# Side-chain replacements in a nanobody against cytochrome c6

The target is cytochrome c6 from Euglena gracilis.

Target sequence: GGADVFADNCSTCHVNGGNVISAGKVLSKTAIEEYLDGGYTKEAIEYQVRNGKGPMPAWEGVLSEDEIVAVTDYVYTQAGGAWANVS

Starting nanobody, numbered sequentially along the chain: DVQLQASGGGSVQAGGSLRLSCVASQNVSDFDSLGWYRQVPGSQRERVALIILDLISYAGSVEGRFTISRDNAKNSIYLQMNNLKPEDSAVYYCRAQDDSSYWGQGTQVTVSS

Folding the sequences together gives this model.
């Protein structure tokens, strides 16, 4: 599921919903709303996963469609929940 | 336009080693992300190894056996592949990424048992 996809592919840089590469661009709802084009939406998160940005690699063609959808849903849910207070 | 030229593939027995090279048409230090991916026919490309700024990440199936590196003076990235297994057989692609993504043409690695 989405948690497994995240653990296998994303957690190296986004451990516990943070960002070890770009300080402040963490995966809390508040941070995502501020820095992500399109704000805190599944559509904006999915776009970023597919296309990457700067040091974040694009995952389109590397993860399957099901994996992209699953990890997008996972990040969306965690950002509004468990990661809401990450800074 | 950025060009990536991958080389170093070939046929080797299980347990053997190969070193893949990828030469870029501009400084590899210009990119935020550099990496190697592989693809078996009929499957999606899969991540093998990435350099993201100073952070290096490997797929679990290759960790401890493969080493990614770069040489900024030669505008190159490398993949040292040791203790190769038949399941490592694939076309290997290098990738460089800033706001755009650039792929090499691939180099075939075939590992026979």
């Amino acid at each position: 599921g989405g948690a497994d996809v995240f653990a296998d592919n994303c957690s190296t840089c986004h451990v516990n919903g943070g960002n070890v590469i770009s300080a402040g661009k963490v995966l809390s709802k508040t941070a995502i709303e501020e820095y992500l084009d399109g704000g805190y939406t599944k559509e904006a998160i999915e776009y970023q996963v597919r296309n990457g940005k700067g040091p974040m690699p694009a995952w389109e063609g590397v993860l399957s469609e099901d994996e992209i959808v699953a990890v997008t849903d996972y990040v969306y849910t965690q950002a509004g929940g468990a990661w809401a207070n990450v800074s | 336009d950025v060009q990536l030229q991958a080389s170093g593939g070939g046929s080797v027995q299980a347990g053997g080693s190969l070193r893949l090279s990828c030469v870029a048409s501009q400084n590899v230090s210009d990119f935020d992300s550099l990496g190697w991916y592989r693809q078996v026919p009929g499957s999606q490309r899969e991540r093998v190894a990435l350099i993201i700024l100073d952070l290096i990440s490997y797929a679990g199936s290759v960790e401890g056996r493969f080493t990614i590196s770069r040489d900024n003076a030669k505008n190159s990235i490398y993949l040292q592949m040791n203790n190769l297994k038949p399941e490592d057989s694939a076309v290997y692609y290098c990738r460089a990424q800033d706001d755009s993504s650039y792929w090499g043409q691939g180099t075939q690695v075939t590992v026979s048992s």

All structures and binding effects here are computed rather than measured, so they may be mistaken.

## CDR1 and CDR3

What happens when the nanobody receives S33V and D98T together? Predicted affinity increases greatly, and this mutant becomes the reference. The starting design has no reliable docked position, whereas Val33 in CDR1 now rests on the target's Pro55 and Pro57, and Thr98 in CDR3 grazes its Gly54. Valine plausibly suits the nonpolar proline rings, but neither replacement can be credited alone.

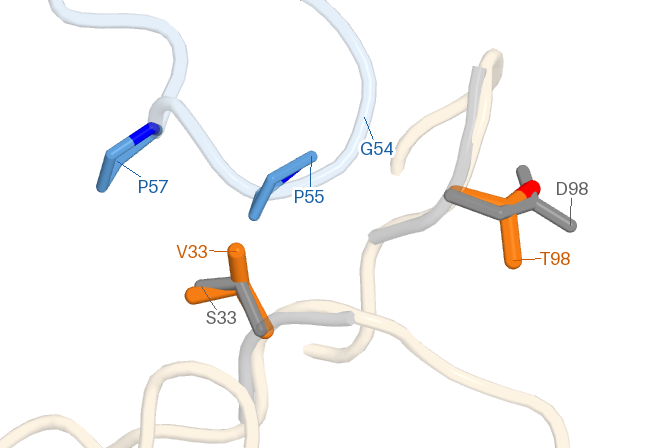
S33V and D98T near the target's Gly54, Pro55 and Pro57, with old side chains gray, new ones orange and target residues blue. These views use one predicted model apiece and draw its polar contacts as dashes; the text counts only contacts that most of the models share.

## CDR2

How does I52F fare? It underperforms badly in silico. The nanobody's Ile52 fits against the target's Ile21, Pro55 and Pro57, but with phenylalanine no convincing complex forms. The ring is probably too bulky for this space.

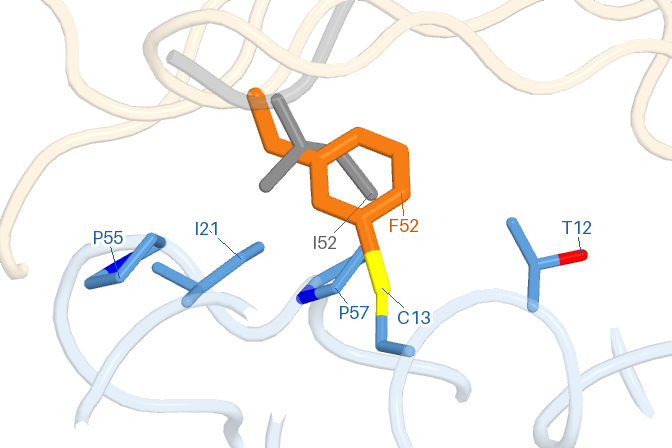
I52F with the target's Ile21, Pro55 and Pro57.

What does L50K do? It is predicted to be strongly deleterious. The nanobody's Leu50 lies against the target's Pro57, and the lysine mutant has no dependable binding mode. Burying a charge beside a nonpolar ring is likely to be costly.

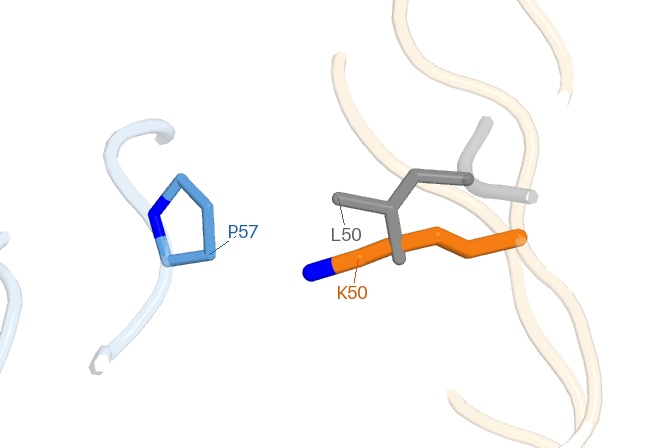
L50K with the target's Pro57.

## CDR3 and position 57 of CDR2

What follows from pairing S57A with R95L? The mutant is predicted to bind far more weakly. In the reference, Ser57 touches the target's Thr12, and Arg95 hydrogen-bonds to the backbone of its Ala58. Both replacements remove polar groups and the docking becomes uncertain, but their effects cannot be separated here.

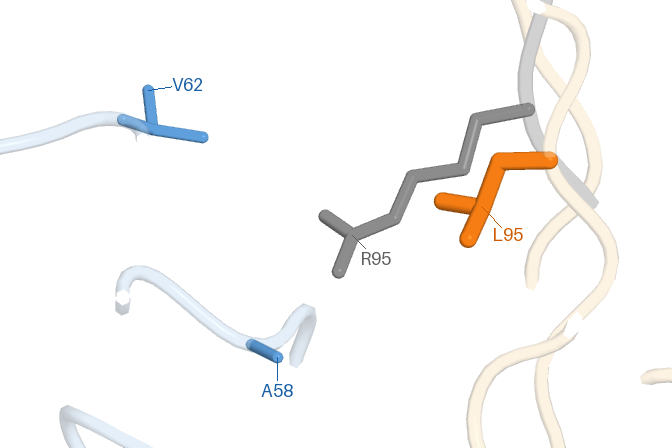
R95L with the target's Ala58 and Val62.

Does T98S make a difference? It is predicted to be neutral, so Thr98 stays. Either side chain only brushes the target's Gly54, which suggests that threonine's extra methyl group contributes little.

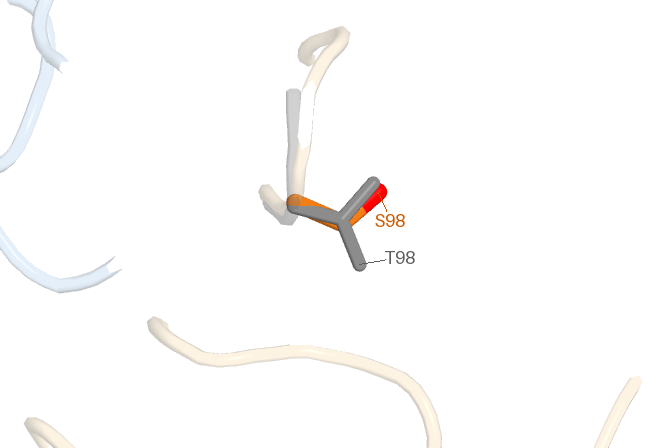
T98S, with no target residue close enough to draw.

What is the effect of Q97M? Predicted affinity decreases sharply. The nanobody's Gln97 hydrogen-bonds to the target backbone at Gly54, Met56 and Ala58 while leaning on Pro57. Methionine is similar in size but lacks the amide, which probably explains why the mutant finds no reliable position.

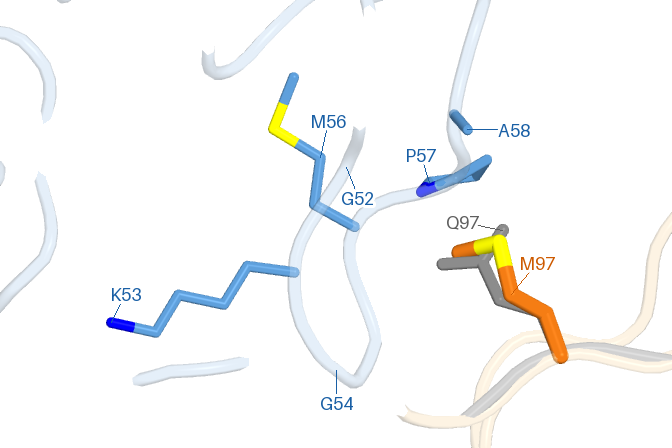
Q97M laid onto the earlier design's pose, with the target's Gly54, Met56, Pro57 and Ala58.

How does S57L compare with the reference? It underperforms in silico. Leucine still meets the target's Thr12, and the nanobody's Arg95 gains packing against Ala58. However, the nanobody's Arg47, Leu50 and Leu55 lose their contacts with Trp59, Pro57 and Thr12, respectively. The larger nonpolar group may shift how the nanobody sits.

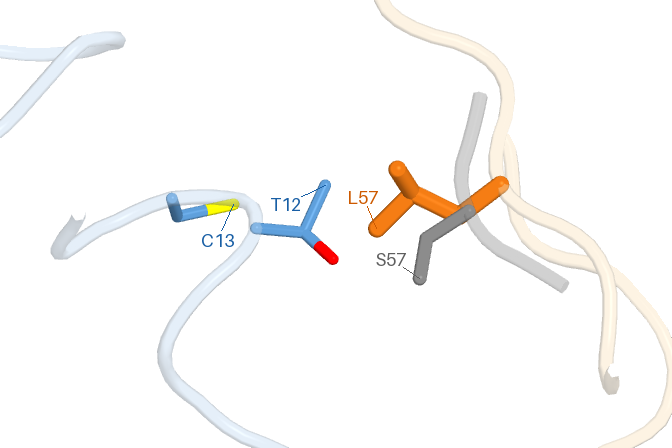
S57L with the target's Thr12 and Cys13.

What about Q97N? This mutant is predicted to bind much more weakly and cannot be placed with confidence. Asparagine keeps the amide but is one carbon shorter, so it probably cannot reach the target's Gly54, Met56 and Ala58 as glutamine does.

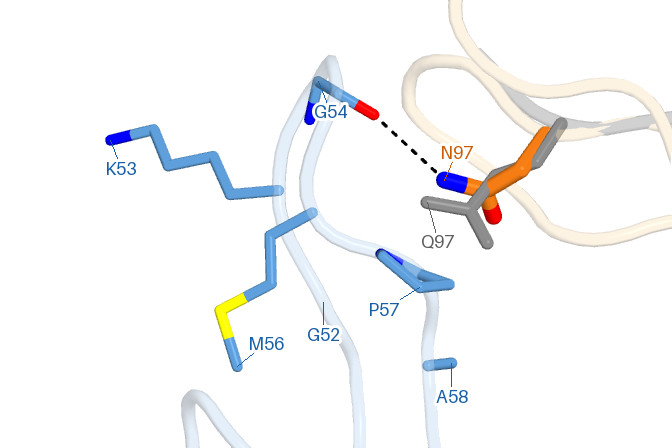
Q97N with the target's Gly54, Met56, Pro57 and Ala58.

## CDR2 and CDR3 around the target's prolines

What does I52V change? Predicted affinity increases, and Val52 is carried into the new reference. Valine keeps the contacts with the target's Ile21 and Pro55 but gives up Pro57. Elsewhere, the nanobody's Arg47 gains a hydrogen bond to Asn9, and its Leu55 reaches Cys13. Taken with the phenylalanine result, this suggests that a smaller side chain lets the surfaces settle together.

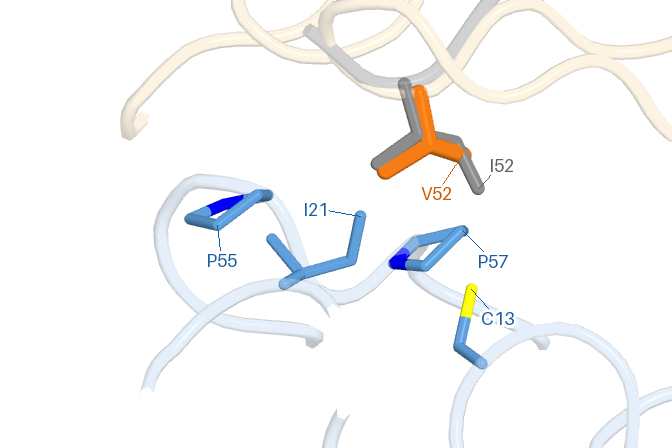
I52V with the target's Cys13, Ile21, Pro55 and Pro57.

How does the nanobody respond to Q97D? The replacement is predicted to be severely deleterious, leaving no credible complex. Aspartate is short and charged, and cannot donate hydrogen bonds to the target's backbone carbonyls. All the replacements at this position point to a need for both glutamine's reach and its amide.

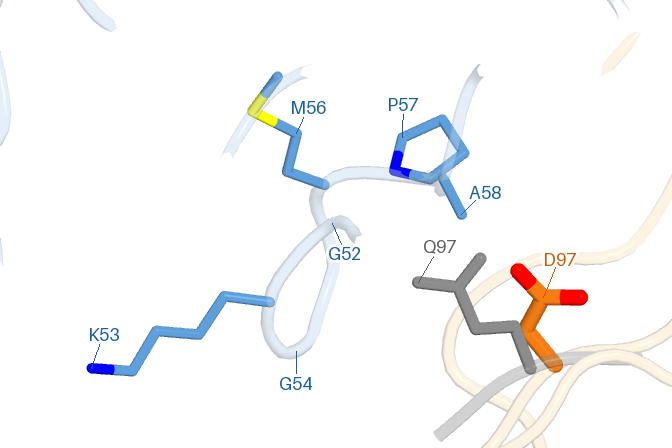
Q97D with the target's Gly54, Met56, Pro57 and Ala58.

What comes of L53P? It underperforms by a wide margin in silico. The nanobody's Leu53 covers the target's Ile21 and Pro55, while proline retains only Pro55. Although Arg95 gains packing on the target's Ala58, the nanobody loses the Asp32 contact with Pro55 and the hydrogen bonds from Gln44 to the Val62 backbone and from Arg47 to Asn9. Such scattered losses suggest that proline's rigid backbone distorts CDR2.

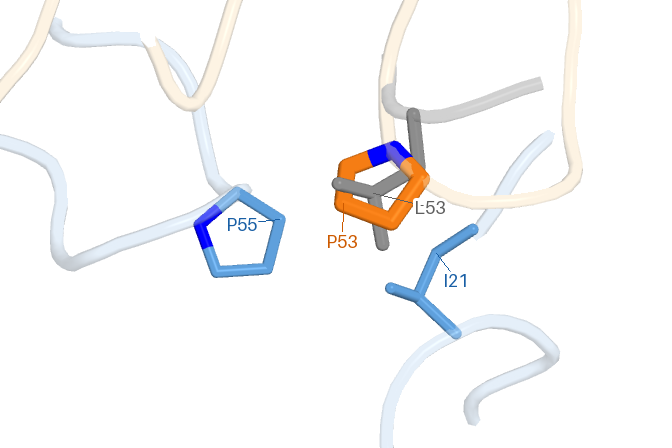
L53P with the target's Ile21 and Pro55.

## The region facing the target's Thr12

What is the result of S57D? The mutant outperforms the reference in silico and takes its place. Aspartate preserves serine's packing on the target's Thr12 and adds a hydrogen bond to it. A carboxylate is a good acceptor for a threonine hydroxyl, a pairing that leucine cannot offer.

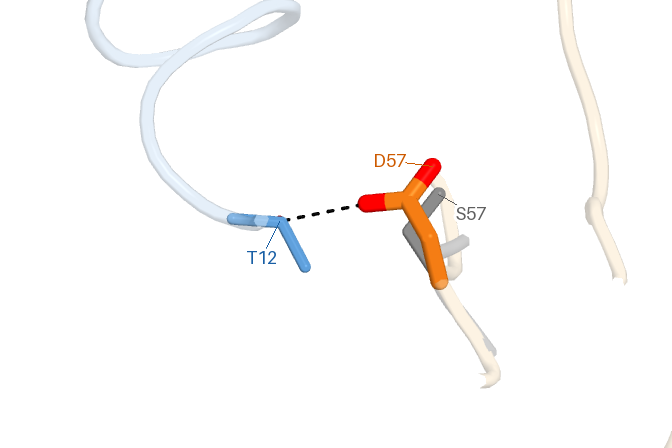
S57D with the target's Thr12.

What if D57M and R95K are combined? Predicted affinity decreases steeply. Met57 touches the target's Thr12 without hydrogen-bonding, and Lys95 only skims Ala58, losing arginine's bond to its backbone. A new contact between the nanobody's Gln44 and the target's Val62 evidently does not compensate. Either replacement, or both, could be responsible.

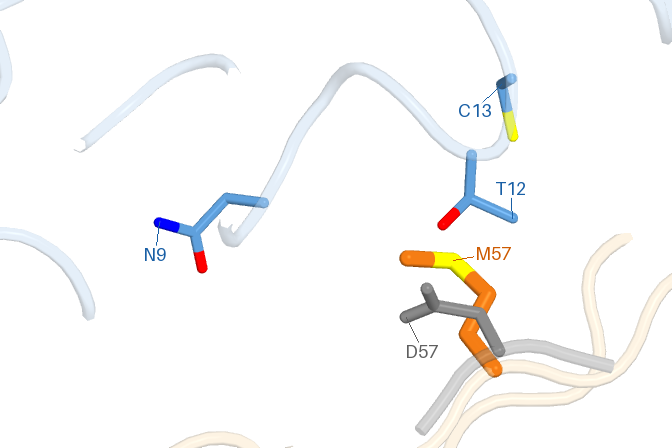
D57M with the target's Asn9, Thr12 and Cys13.

Does I56F matter? Predicted affinity is essentially unchanged, and the reference keeps Ile56. This CDR2 residue hardly reaches the target's Thr12, and phenylalanine makes no lasting contact, so the position appears peripheral.

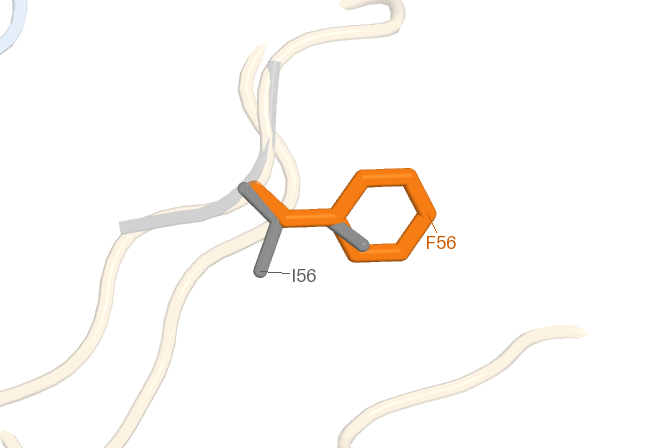
I56F, with no target residue near enough to be shown.

How do L50A and D57S act together? They are predicted to be highly deleterious, with no trustworthy docking. Alanine shortens the side chain that covers the target's Pro57, and serine undoes the replacement that brought the Thr12 hydrogen bond. Earlier references dock with Ser57, so suspicion falls on L50A, although it is not tested alone.

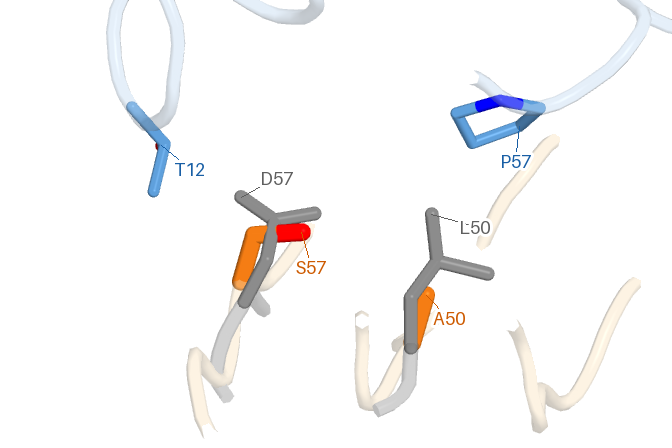
L50A and D57S with the target's Pro57 and Thr12.

## The CDRs along the target's Gly54 to Ala58 loop

What do L53M and I56F do as a pair? The mutant performs about as well as the reference in silico, and neither replacement is kept. Met53 rests on the target's Pro55 as leucine does, and residue 56 remains at the fringe of Thr12. Position 53 seems to accept a flexible nonpolar substitute more readily than proline.

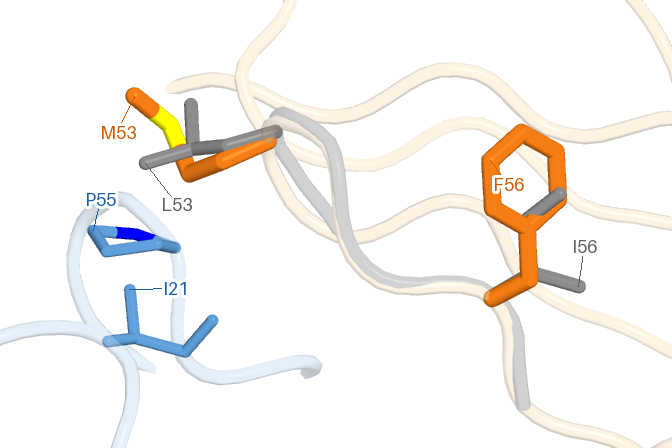
L53M and I56F with the target's Ile21 and Pro55.

What does R95L do by itself? The nanobody is predicted to bind far more weakly. Leucine loses the hydrogen bond to the target's Ala58 backbone and makes no stable contact, although the nanobody's Leu53 regains Ile21. Arginine's long reach and hydrogen-bond donors appear important, and their loss may also account for the earlier S57A and R95L result.

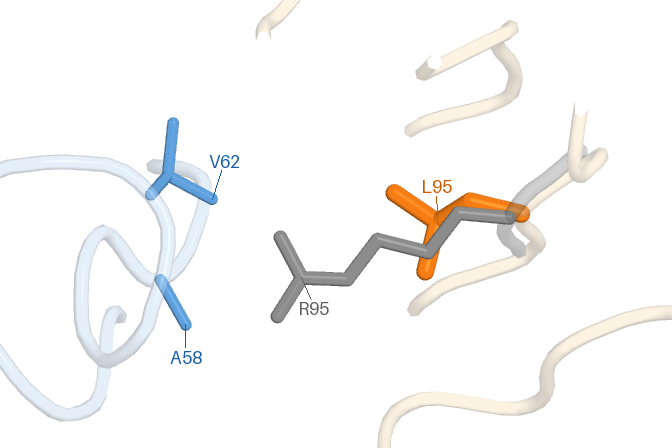
R95L with the target's Ala58 and Val62.

How does D32N with T98I turn out? The pair is predicted to be deleterious. Asn32 in CDR1 packs against the target's Gly54 and Pro55 just as aspartate does, and residue 98 still only grazes Gly54. These local contacts do not explain the decline, but the nanobody's Gln97 loses its hydrogen bond to the Gly54 backbone. Which replacement disturbs it is unresolved.

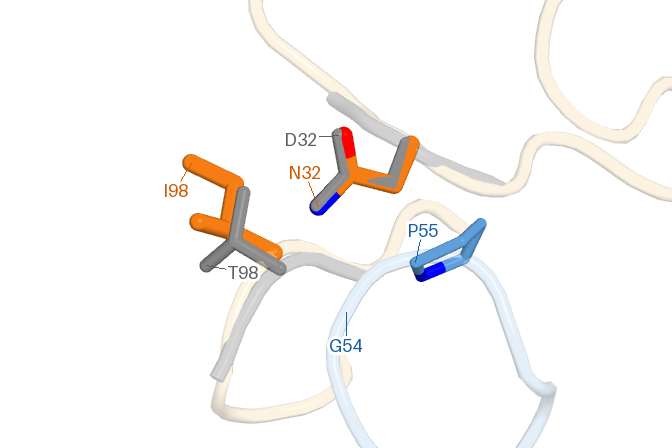
D32N and T98I with the target's Gly54 and Pro55.

## What the target wants from a binder

The best design carries S33V, I52V, S57D and D98T. It far outperforms the starting nanobody in silico, with moderate confidence in the modelled interface.

Final sequence: DVQLQASGGGSVQAGGSLRLSCVASQNVSDFDVLGWYRQVPGSQRERVALIVLDLIDYAGSVEGRFTISRDNAKNSIYLQMNNLKPEDSAVYYCRAQTDSSYWGQGTQVTVSS

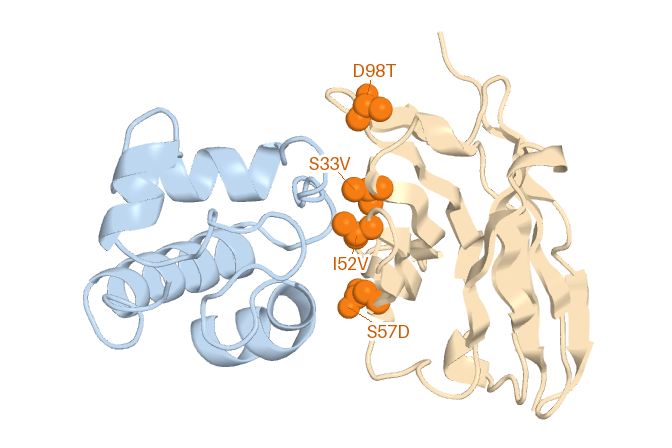
The final complex, with the target pale blue, the nanobody pale orange and side chains that differ from the start as orange spheres.

The predictions favor nonpolar cover for the target's Ile21, Pro55 and Pro57, supplied by the nanobody's Val33, Leu50, Val52, Leu53 and Leu55. Size appears to matter at position 52, where valine does best, and position 53 tolerates methionine as well as leucine.

They also favor precisely placed hydrogen bonds: the nanobody's Gln97 to the target backbone at Gly54, Met56 and Ala58, Arg95 to the Ala58 backbone, and Asp57 to Thr12. In the nanobody framework, Arg47 bonds to the target's Asp8 backbone and Asn9 and lies against Trp59, while Tyr37 meets Val62, though neither position is tested by replacement.

Nanobody positions 56 and 98 make little contact and tolerate phenylalanine and serine, respectively. The predictions argue against lysine at 50, an aromatic ring at 52, proline at 53, bulky nonpolar groups at 57, and giving up Arg95 or Gln97.